Antibody variants against the terminase small subunit

The target, the terminase small subunit: MTKTKKQIKMEKLKRELRFLIDEDNEIEVEKVDRYLNLVSIFYDLDKSIKDKGVMVETVNANQTFLKENPAVTAKTKVNASLLKLDVFFDKKREEYEAKMAKSNEIDEEDFT

The starting antibody Fv: VH: EVQLVQSGAEVKKPGASVKVSCKASGYNVTRYPIHWVRQAPGQGLEWIGGIDPYDGDPIYRRKFQGRVTMTADTSTSTVYMELSSLRSEDTAVYYCARILPRSDSYWGQGTLVTVSS VL: DVQVTQSPSSLSASVGDRVTITCRSSQSLLSGYQGGYLSWYLHKPGKAPQLLIYEVSFRASGVPDRFSGSGSGTDFTLTISSLQPEDFATYYCMQQTFDSITFGQGTKVEIK

Folding the sequences together gives this model.
């Protein structure tokens, strides 16, 4: 009944991406599912950084020193994967706009 | 092949609720959203809302927000629409449909809901 | 919310006539992919609505060549080139976005 802000955002993103693709094409559906999974992971990594900071204390051999939160590097890798998938969705948006521009072309073969 | 079969006609009094079922066959119900559309006597087609059966994510037309609930039972390949606080103007034939922007649509046979005192 | 207005509300025609129905939307399909897609439906009493045209101009399976759709932006047209006895029905345009469906008010095509 009560959904989190993350759940609401993810549901809307799913609807937008699925509307953009050919839902009869399993490869395109898989790309949406993978994208949503990566976005969810990206948000979880953001939360880890917010909660713990970009630097965390690490103990090694009885010494304490600061290291980068592993979530920072992981987030960068996840973002790179998201950007690769964005190329596919950007192409789909371009195809939609081109198709809508061509729908102005009424069938004029009957003009003789 | 693809079929949507709805539950039978209902007669209800004002203030009651009605729950209409829509059983899908010939495809995996979790793959496509199901929409509900009604037509009151002498009126046009009116969209009520839709549901994604995979995650149970509904979208309702604002007019029906607060009175409509859509659910899915994927184990029985069935989607439900419940409309509460019924009024005489809710008398209509209610359709479930699989509607996609870029391909054929598939419609149930319709369910007459009559609201009378 | 998207509003869709059809014209005319009704018309009388004879078998063999060319019939034109127009549809105007409050939300342009040229506003990017979120502007959605426009479809046309035929509806007869006692039967489920029947899809005629999707994506502005593509005929659904089994729809005869006499049905054609055109238009762009906010203005769309359904044309029946030579009306047949089975074409006397009510016609609806429909705009679908990623989170809504809106039907026009309908155009009743009656025998003269």
């Amino acid at each position: 009944m009560t959904k989190t802000k993350k759940q609401i955002k993810m549901e809307k993103l799913k609807r937008e991406l699925r509307f953009l693709i050919d839902e009869d094409n399993e490869i395109e559906v898989e790309k949406v599912d993978r994208y949503l999974n990566l976005v969810s992971i990206f948000y979880d990594l953001d939360k880890s950084i917010k909660d713990k900071g970009v630097m965390v204390e690490t103990v090694n051999a009885n010494q304490t020193f600061l290291k980068e939160n592993p979530a920072v590097t992981a987030k960068t890798k996840v973002n790179a994967s998201l950007l690769k998938l964005d190329v596919f969705f950007d192409k789909k948006r371009e195809e939609y706009e081109a198709k809508m521009a061509k729908s102005n072309e009424i069938d004029e073969e009957d003009f003789t | 092949e693809v079929q949507l079969v709805q539950s039978g006609a209902e007669v209800k009094k004002p203030g009651a609720s009605v729950k209409v079922s829509c059983k899908a066959s010939g495809y995996n119900v979790t793959r496509y959203p199901i929409h509900w559309v009604r037509q009151a006597p002498g009126q046009g087609l009116e969209w009520i809302g839709g549901i994604d059966p995979y995650d149970g994510d509904p979208i309702y037309r604002r007019k029906f927000q607060g009175r409509v609930t859509m659910t899915a039972d994927t184990s029985t390949s069935t989607v439900y629409m419940e409309l509460s606080s019924l009024r005489s103007e809710d008398t209509a034939v209610y359709y479930c449909a699989r509607i996609l922007p870029r391909s054929d649509s598939y419609w149930g046979q319709g369910t007459l809901v009559t609201v009378s005192s | 919310d998207v509003q869709v207005t059809q014209s005319p509300s009704s018309l009388s025609a004879s078998v063999g006539d060319r019939v034109t129905i127009t549809c105007r939307s409050s939300q342009s399909l040229l506003s990017g992919y979120q502007g959605g897609y426009l479809s046309w439906y035929l509806h007869k009493p006692g039967k489920a609505p029947q899809l005629l045209i999707y994506e502005v101009s593509f005929r659904a399976s089994g729809v005869p060549d006499r049905f054609s759709g055109s238009g762009s932006g906010t203005d769309f047209t359904l044309t029946i080139s030579s009306l047949q006895p089975e074409d006397f029905a009510t016609y609806y345009c429909m705009q679908q976005t990623f989170d809504s469906i809106t039907f026009g008010q309908g155009t009743k095509v009656e025998i003269k």

The site is a mostly helical surface where target F19, L20, Y96 and M100 offer hydrophobic contacts. Around them lie basic residues such as K14 and R15 and acidic ones such as E11, E16, E23, D24 and E26. Antibody residues are marked HC (heavy chain) or LC (light chain) and numbered sequentially along each chain. All structures and binding effects here are computed, not measured, and may be mistaken.

Are LC G32P and LC Y37W together neutral as far as binding goes? No, they are predicted to be highly detrimental. In CDR-L1, the LC G32 backbone hydrogen-bonds to target Y96, while LC Y37 rests against target F19 and Y96. The variant cannot be placed reliably on the target. Proline may distort the loop, or tryptophan may crowd its neighbours. The starting antibody remains the parent sequence.

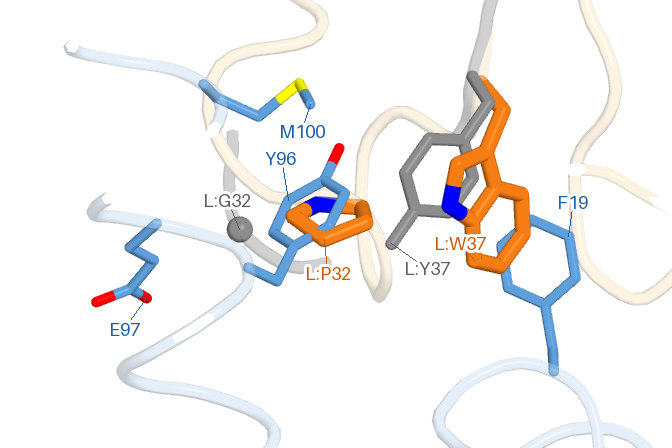
LC G32P and LC Y37W overlaid on the parent's pose near target F19, Y96 and M100, with old side chains gray, new ones orange and target residues blue. In every panel, a dashed line is a polar contact in that particular model; only those that persist from model to model count as bonds in the text.

Suppose LC F98P were present. Would the antibody become a poorer binder? No, a better one, by prediction. In CDR-L3, phenylalanine lies against target K12, R15, E16 and F19. Proline keeps only the latter two contacts, but neighbouring LC D99 gains a salt bridge to target R15. The smaller, stiffer residue may let that aspartate approach. The change joins the parent sequence.

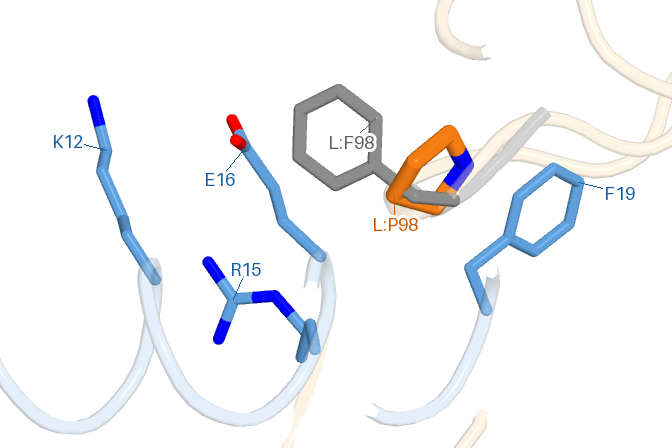
LC F98P beside target K12, R15, E16 and F19.

Do HC R31Y and HC D55T leave binding unchanged? No, predicted binding falls sharply. HC R31 in CDR-H1 forms a salt bridge with target E26 and hydrogen bonds with target R18 and E23, while HC D55 in CDR-H2 pairs with target K14. Removing both charges could explain the fall, but the variant's pose is too uncertain to tell. Neither change is kept.

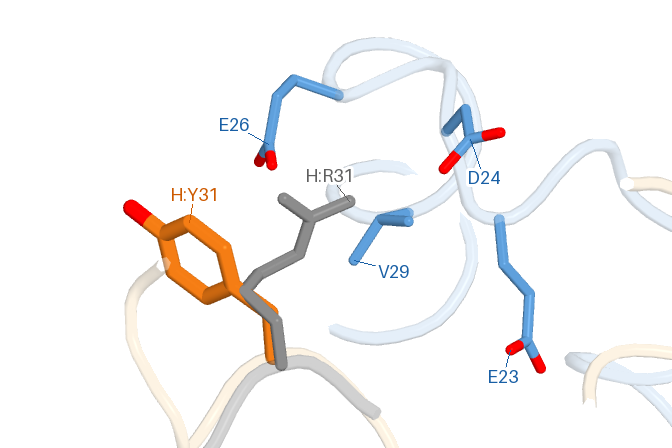
HC R31Y with target E23, D24, E26 and V29.

Any binding penalty from HC R31H with LC L30I? Yes, a large predicted penalty. Histidine is shorter than arginine and mostly uncharged, so probably a poor partner for target E26. In CDR-L1, isoleucine branches closer to the backbone and could disturb the contact between LC L30 and target M100. No dependable pose is available to check either idea, and the parent sequence stands.

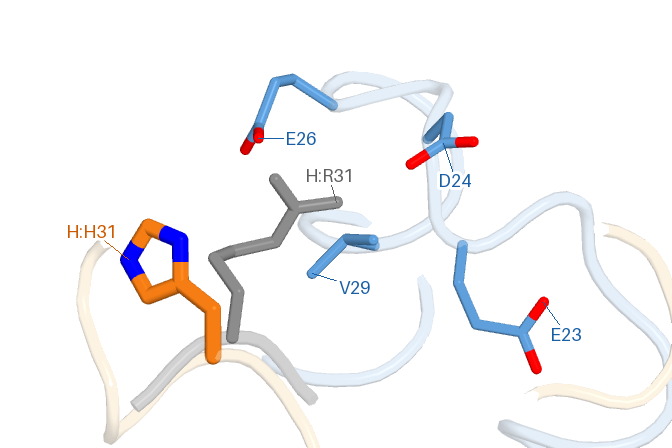
HC R31H with target E23, D24, E26 and V29.

Is LC Y33L with LC T97W a neutral combination for binding? No, it is computed to be detrimental. LC Y33 in CDR-L1 hydrogen-bonds to target E16 and nestles against target E16, L20, R93 and Y96. Leucine makes only a backbone hydrogen bond to target R93, although LC Q34 gains contact with target E16. LC position 97 in CDR-L3 just grazes target F19 before and after, so the lost tyrosine seems the likelier cause. Both changes are dropped.

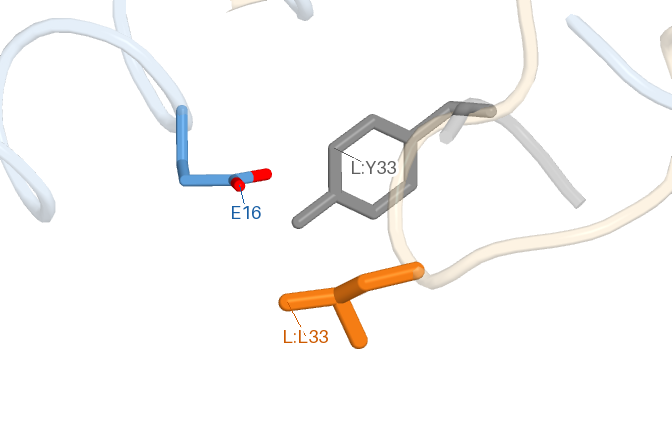
LC Y33L near target E16, with the parent overlaid on the variant's pose.

Suppose LC Y33F and LC T97I were present. Would binding be poorer? Yes, it is expected to be. Phenylalanine lacks the hydroxyl for bonding to target E16 and merely brushes target R93, while HC L100 loses contact with target E23. The isoleucine, like threonine, hardly reaches target F19. A ring alone may therefore be insufficient at LC position 33, though the changes are not tested separately. Neither is retained.

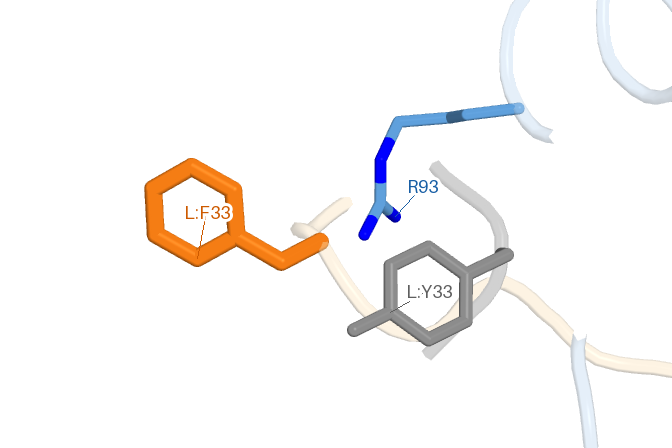
LC Y33F near target R93, with the parent overlaid on the variant's pose.

Does HC Y54E leave binding unchanged? No, modelled binding goes up. This CDR-H2 tyrosine has no stable target contact, whereas glutamate forms a salt bridge with target K14. HC D57 loses its own bridge to that lysine, which suggests that the glutamate is the better-placed partner. HC Y54E is carried forward.

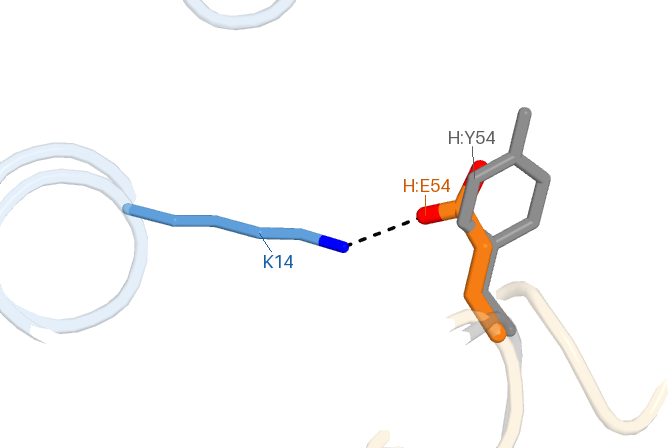
HC Y54E beside target K14.

Any binding penalty from LC G35L and LC G36K? None; the prediction is a bonus. In CDR-L1, LC G35 only skims target Y96, but leucine settles against target F19, L20 and Y96. LC position 36 keeps its backbone hydrogen bond to target Y96. Elsewhere, LC Y37 replaces HC R102 in bonding to the target F19 backbone, and the LC Y33 backbone bonds to target R93. Covering the hydrophobic patch plausibly helps, but the gain belongs to the pair, and both enter the parent sequence.

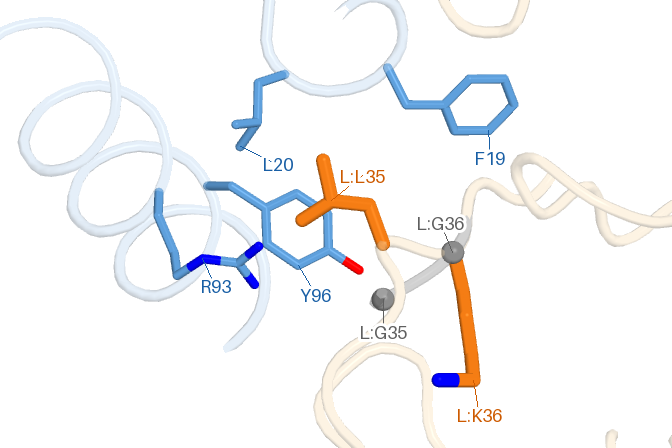
LC G35L and LC G36K among target F19, L20, R93 and Y96.

Is LC F58K a neutral change as far as binding goes? Yes, it is predicted to be about neutral. This CDR-L2 phenylalanine makes no lasting contact, and lysine brings a positive charge near target K99. Meanwhile, LC Y33 trades packing against target R93 for a hydrogen bond to target E16. Any repulsion seems mild or offset, and the parent sequence keeps its phenylalanine.

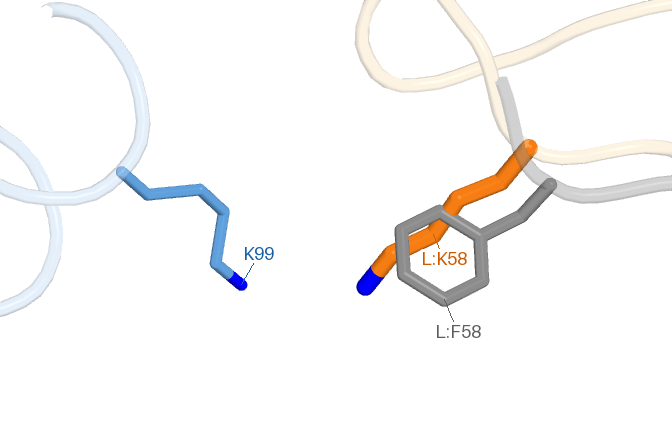
LC F58K beside target K99.

Suppose the antibody carried LC Y33D and LC K36S. Would it be a poorer binder? Yes, a poorer one, as modelled. Aspartate gives up tyrosine's packing and backbone hydrogen bond with target R93, while serine preserves the backbone bond to target Y96. HC R102 also loses its bond to the target I21 backbone and sits near positively charged target K92. Tyrosine loss is again a plausible cause, and the variant is set aside.

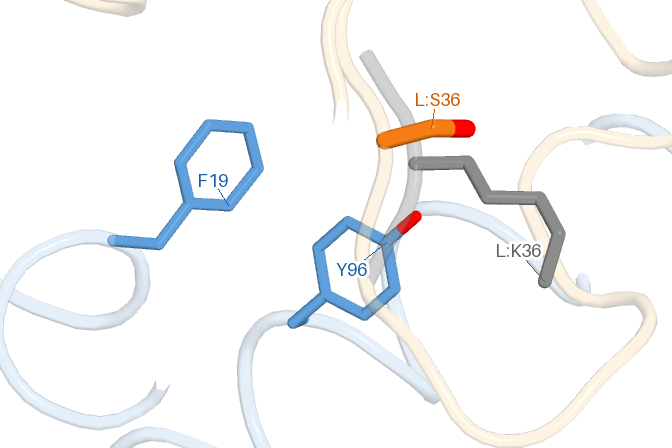
LC K36S with target F19 and Y96.

Do HC Y32F and LC D99L leave binding unchanged? No, computed binding drops steeply. In CDR-H1, phenylalanine still lies against target E23 but lacks tyrosine's hydrogen bond to target D24, and HC S103 loses its bond there too. In CDR-L3, leucine removes aspartate's salt bridges to target K12 and R15. Either set of polar contacts could account for the drop, and neither change is kept.

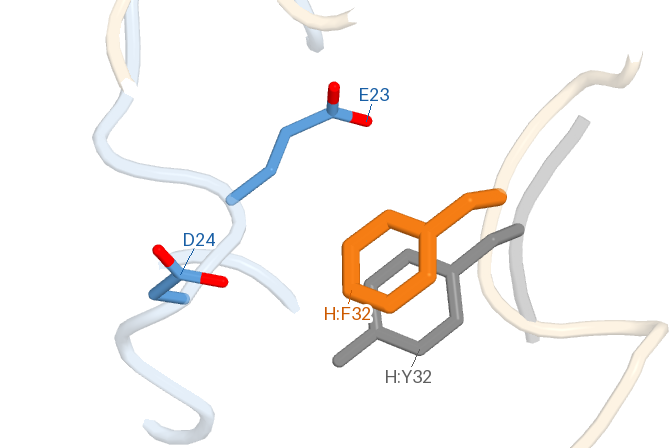
HC Y32F beside target E23 and D24.

Any binding penalty from HC R31Y with LC Q34I? Yes, a penalty is predicted. Tyrosine keeps the backbone hydrogen bond to target R18 but loses arginine's links to target E23, E26 and V29. In CDR-L1, isoleucine touches target E16 where glutamine forms a hydrogen bond. Both replacements seem less suited to acidic neighbours, so blame cannot be assigned to just one. The parent sequence is unchanged.

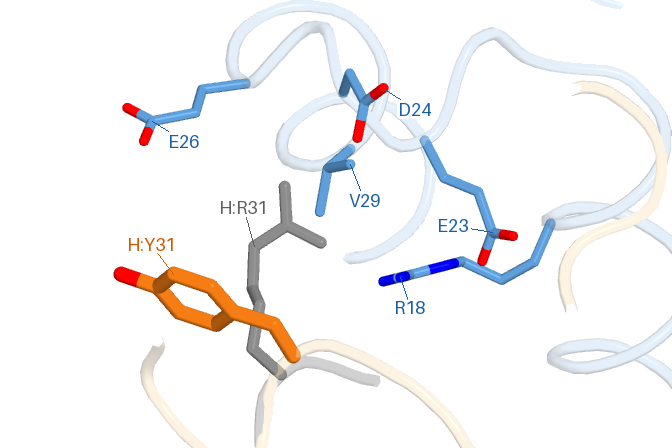
HC R31Y among target R18, E23, D24, E26 and V29.

Are HC Y32D and HC P101E neutral for binding? No, they are expected to be strongly detrimental. HC Y32 engages target E23 and D24, and HC P101 in CDR-H3 leans on target F19. The variant has no trustworthy pose, but aspartate would presumably be repelled by the acidic loop, and glutamate would put charge against a hydrophobic ring. Both are discarded.

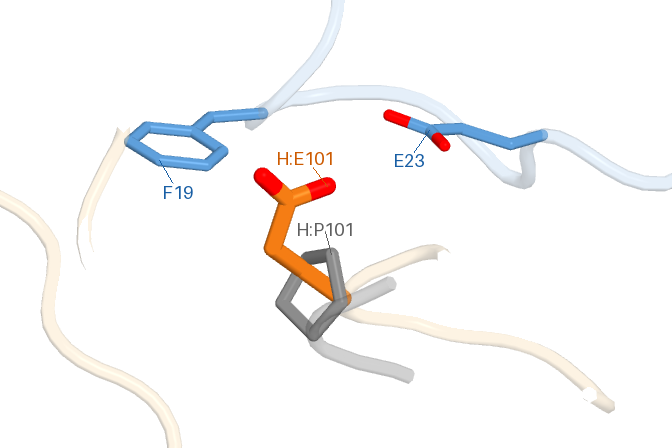
HC P101E near target F19 and E23.

Suppose HC D55S and LC K36F were present. Would the antibody become a poorer binder? No, it is predicted to be a better one. Serine replaces a like-charge encounter with target E11 by a hydrogen bond, although HC D52 now lies near that glutamate. Phenylalanine keeps the backbone bond to target Y96 and adds contact with target M100, as do LC V56 and framework LC F76. LC L29 loses its bond to target Y96, and LC L30 its contacts with target M100 and A101. Both the new hydrogen bond and the repacking may contribute, and both changes are kept.

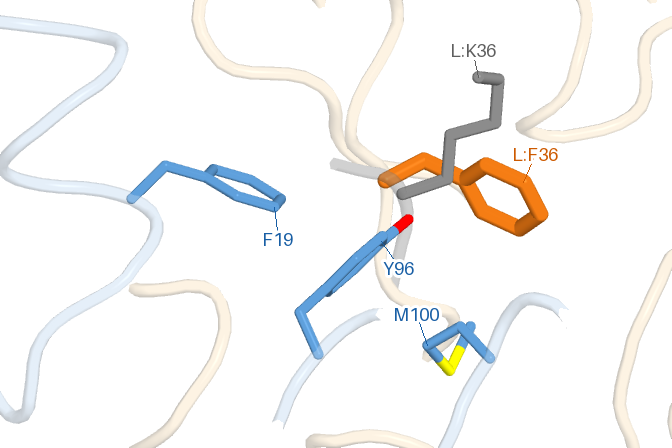
LC K36F with target F19, Y96 and M100.

The best design overall carries HC Y54E, HC D55S, LC G35L, LC G36F and LC F98P. It has a confidently modelled interface and is predicted to bind far better than the starting antibody.

Its sequence: VH: EVQLVQSGAEVKKPGASVKVSCKASGYNVTRYPIHWVRQAPGQGLEWIGGIDPESGDPIYRRKFQGRVTMTADTSTSTVYMELSSLRSEDTAVYYCARILPRSDSYWGQGTLVTVSS VL: DVQVTQSPSSLSASVGDRVTITCRSSQSLLSGYQLFYLSWYLHKPGKAPQLLIYEVSFRASGVPDRFSGSGSGTDFTLTISSLQPEDFATYYCMQQTPDSITFGQGTKVEIK

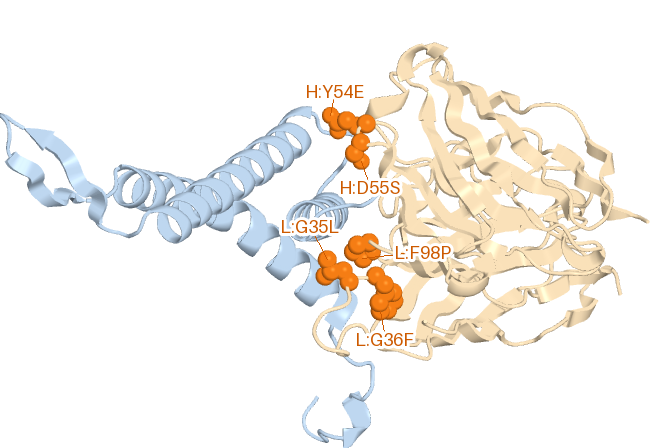
The whole final complex, with the target pale blue, the antibody pale orange and side chains that differ from the start as orange spheres.

Against this target, the predictions favor hydrophobic cover for target F19, L20, Y96 and M100. Leucine at LC 35 and aromatic rings at LC 36 and 37 supply it, alongside compact prolines at LC 98 and HC 101. They also favor keeping LC Y33: every variant replacing it fares worse, although each carries a second change and the tyrosine is not among the final contacts.

Around that patch, the predictions favor matched polar partners: HC R31 for target E26, HC Y32 for target D24, HC D52 and E54 for target K14, HC S55 for target E11, and LC D99 for target K12 and R15. On the evidence of paired changes, they disfavor removing the charge at HC 31, stripping the polar groups from HC 32 and LC 99, placing acids against target D24 and F19, and combining proline at LC 32 with tryptophan at LC 37.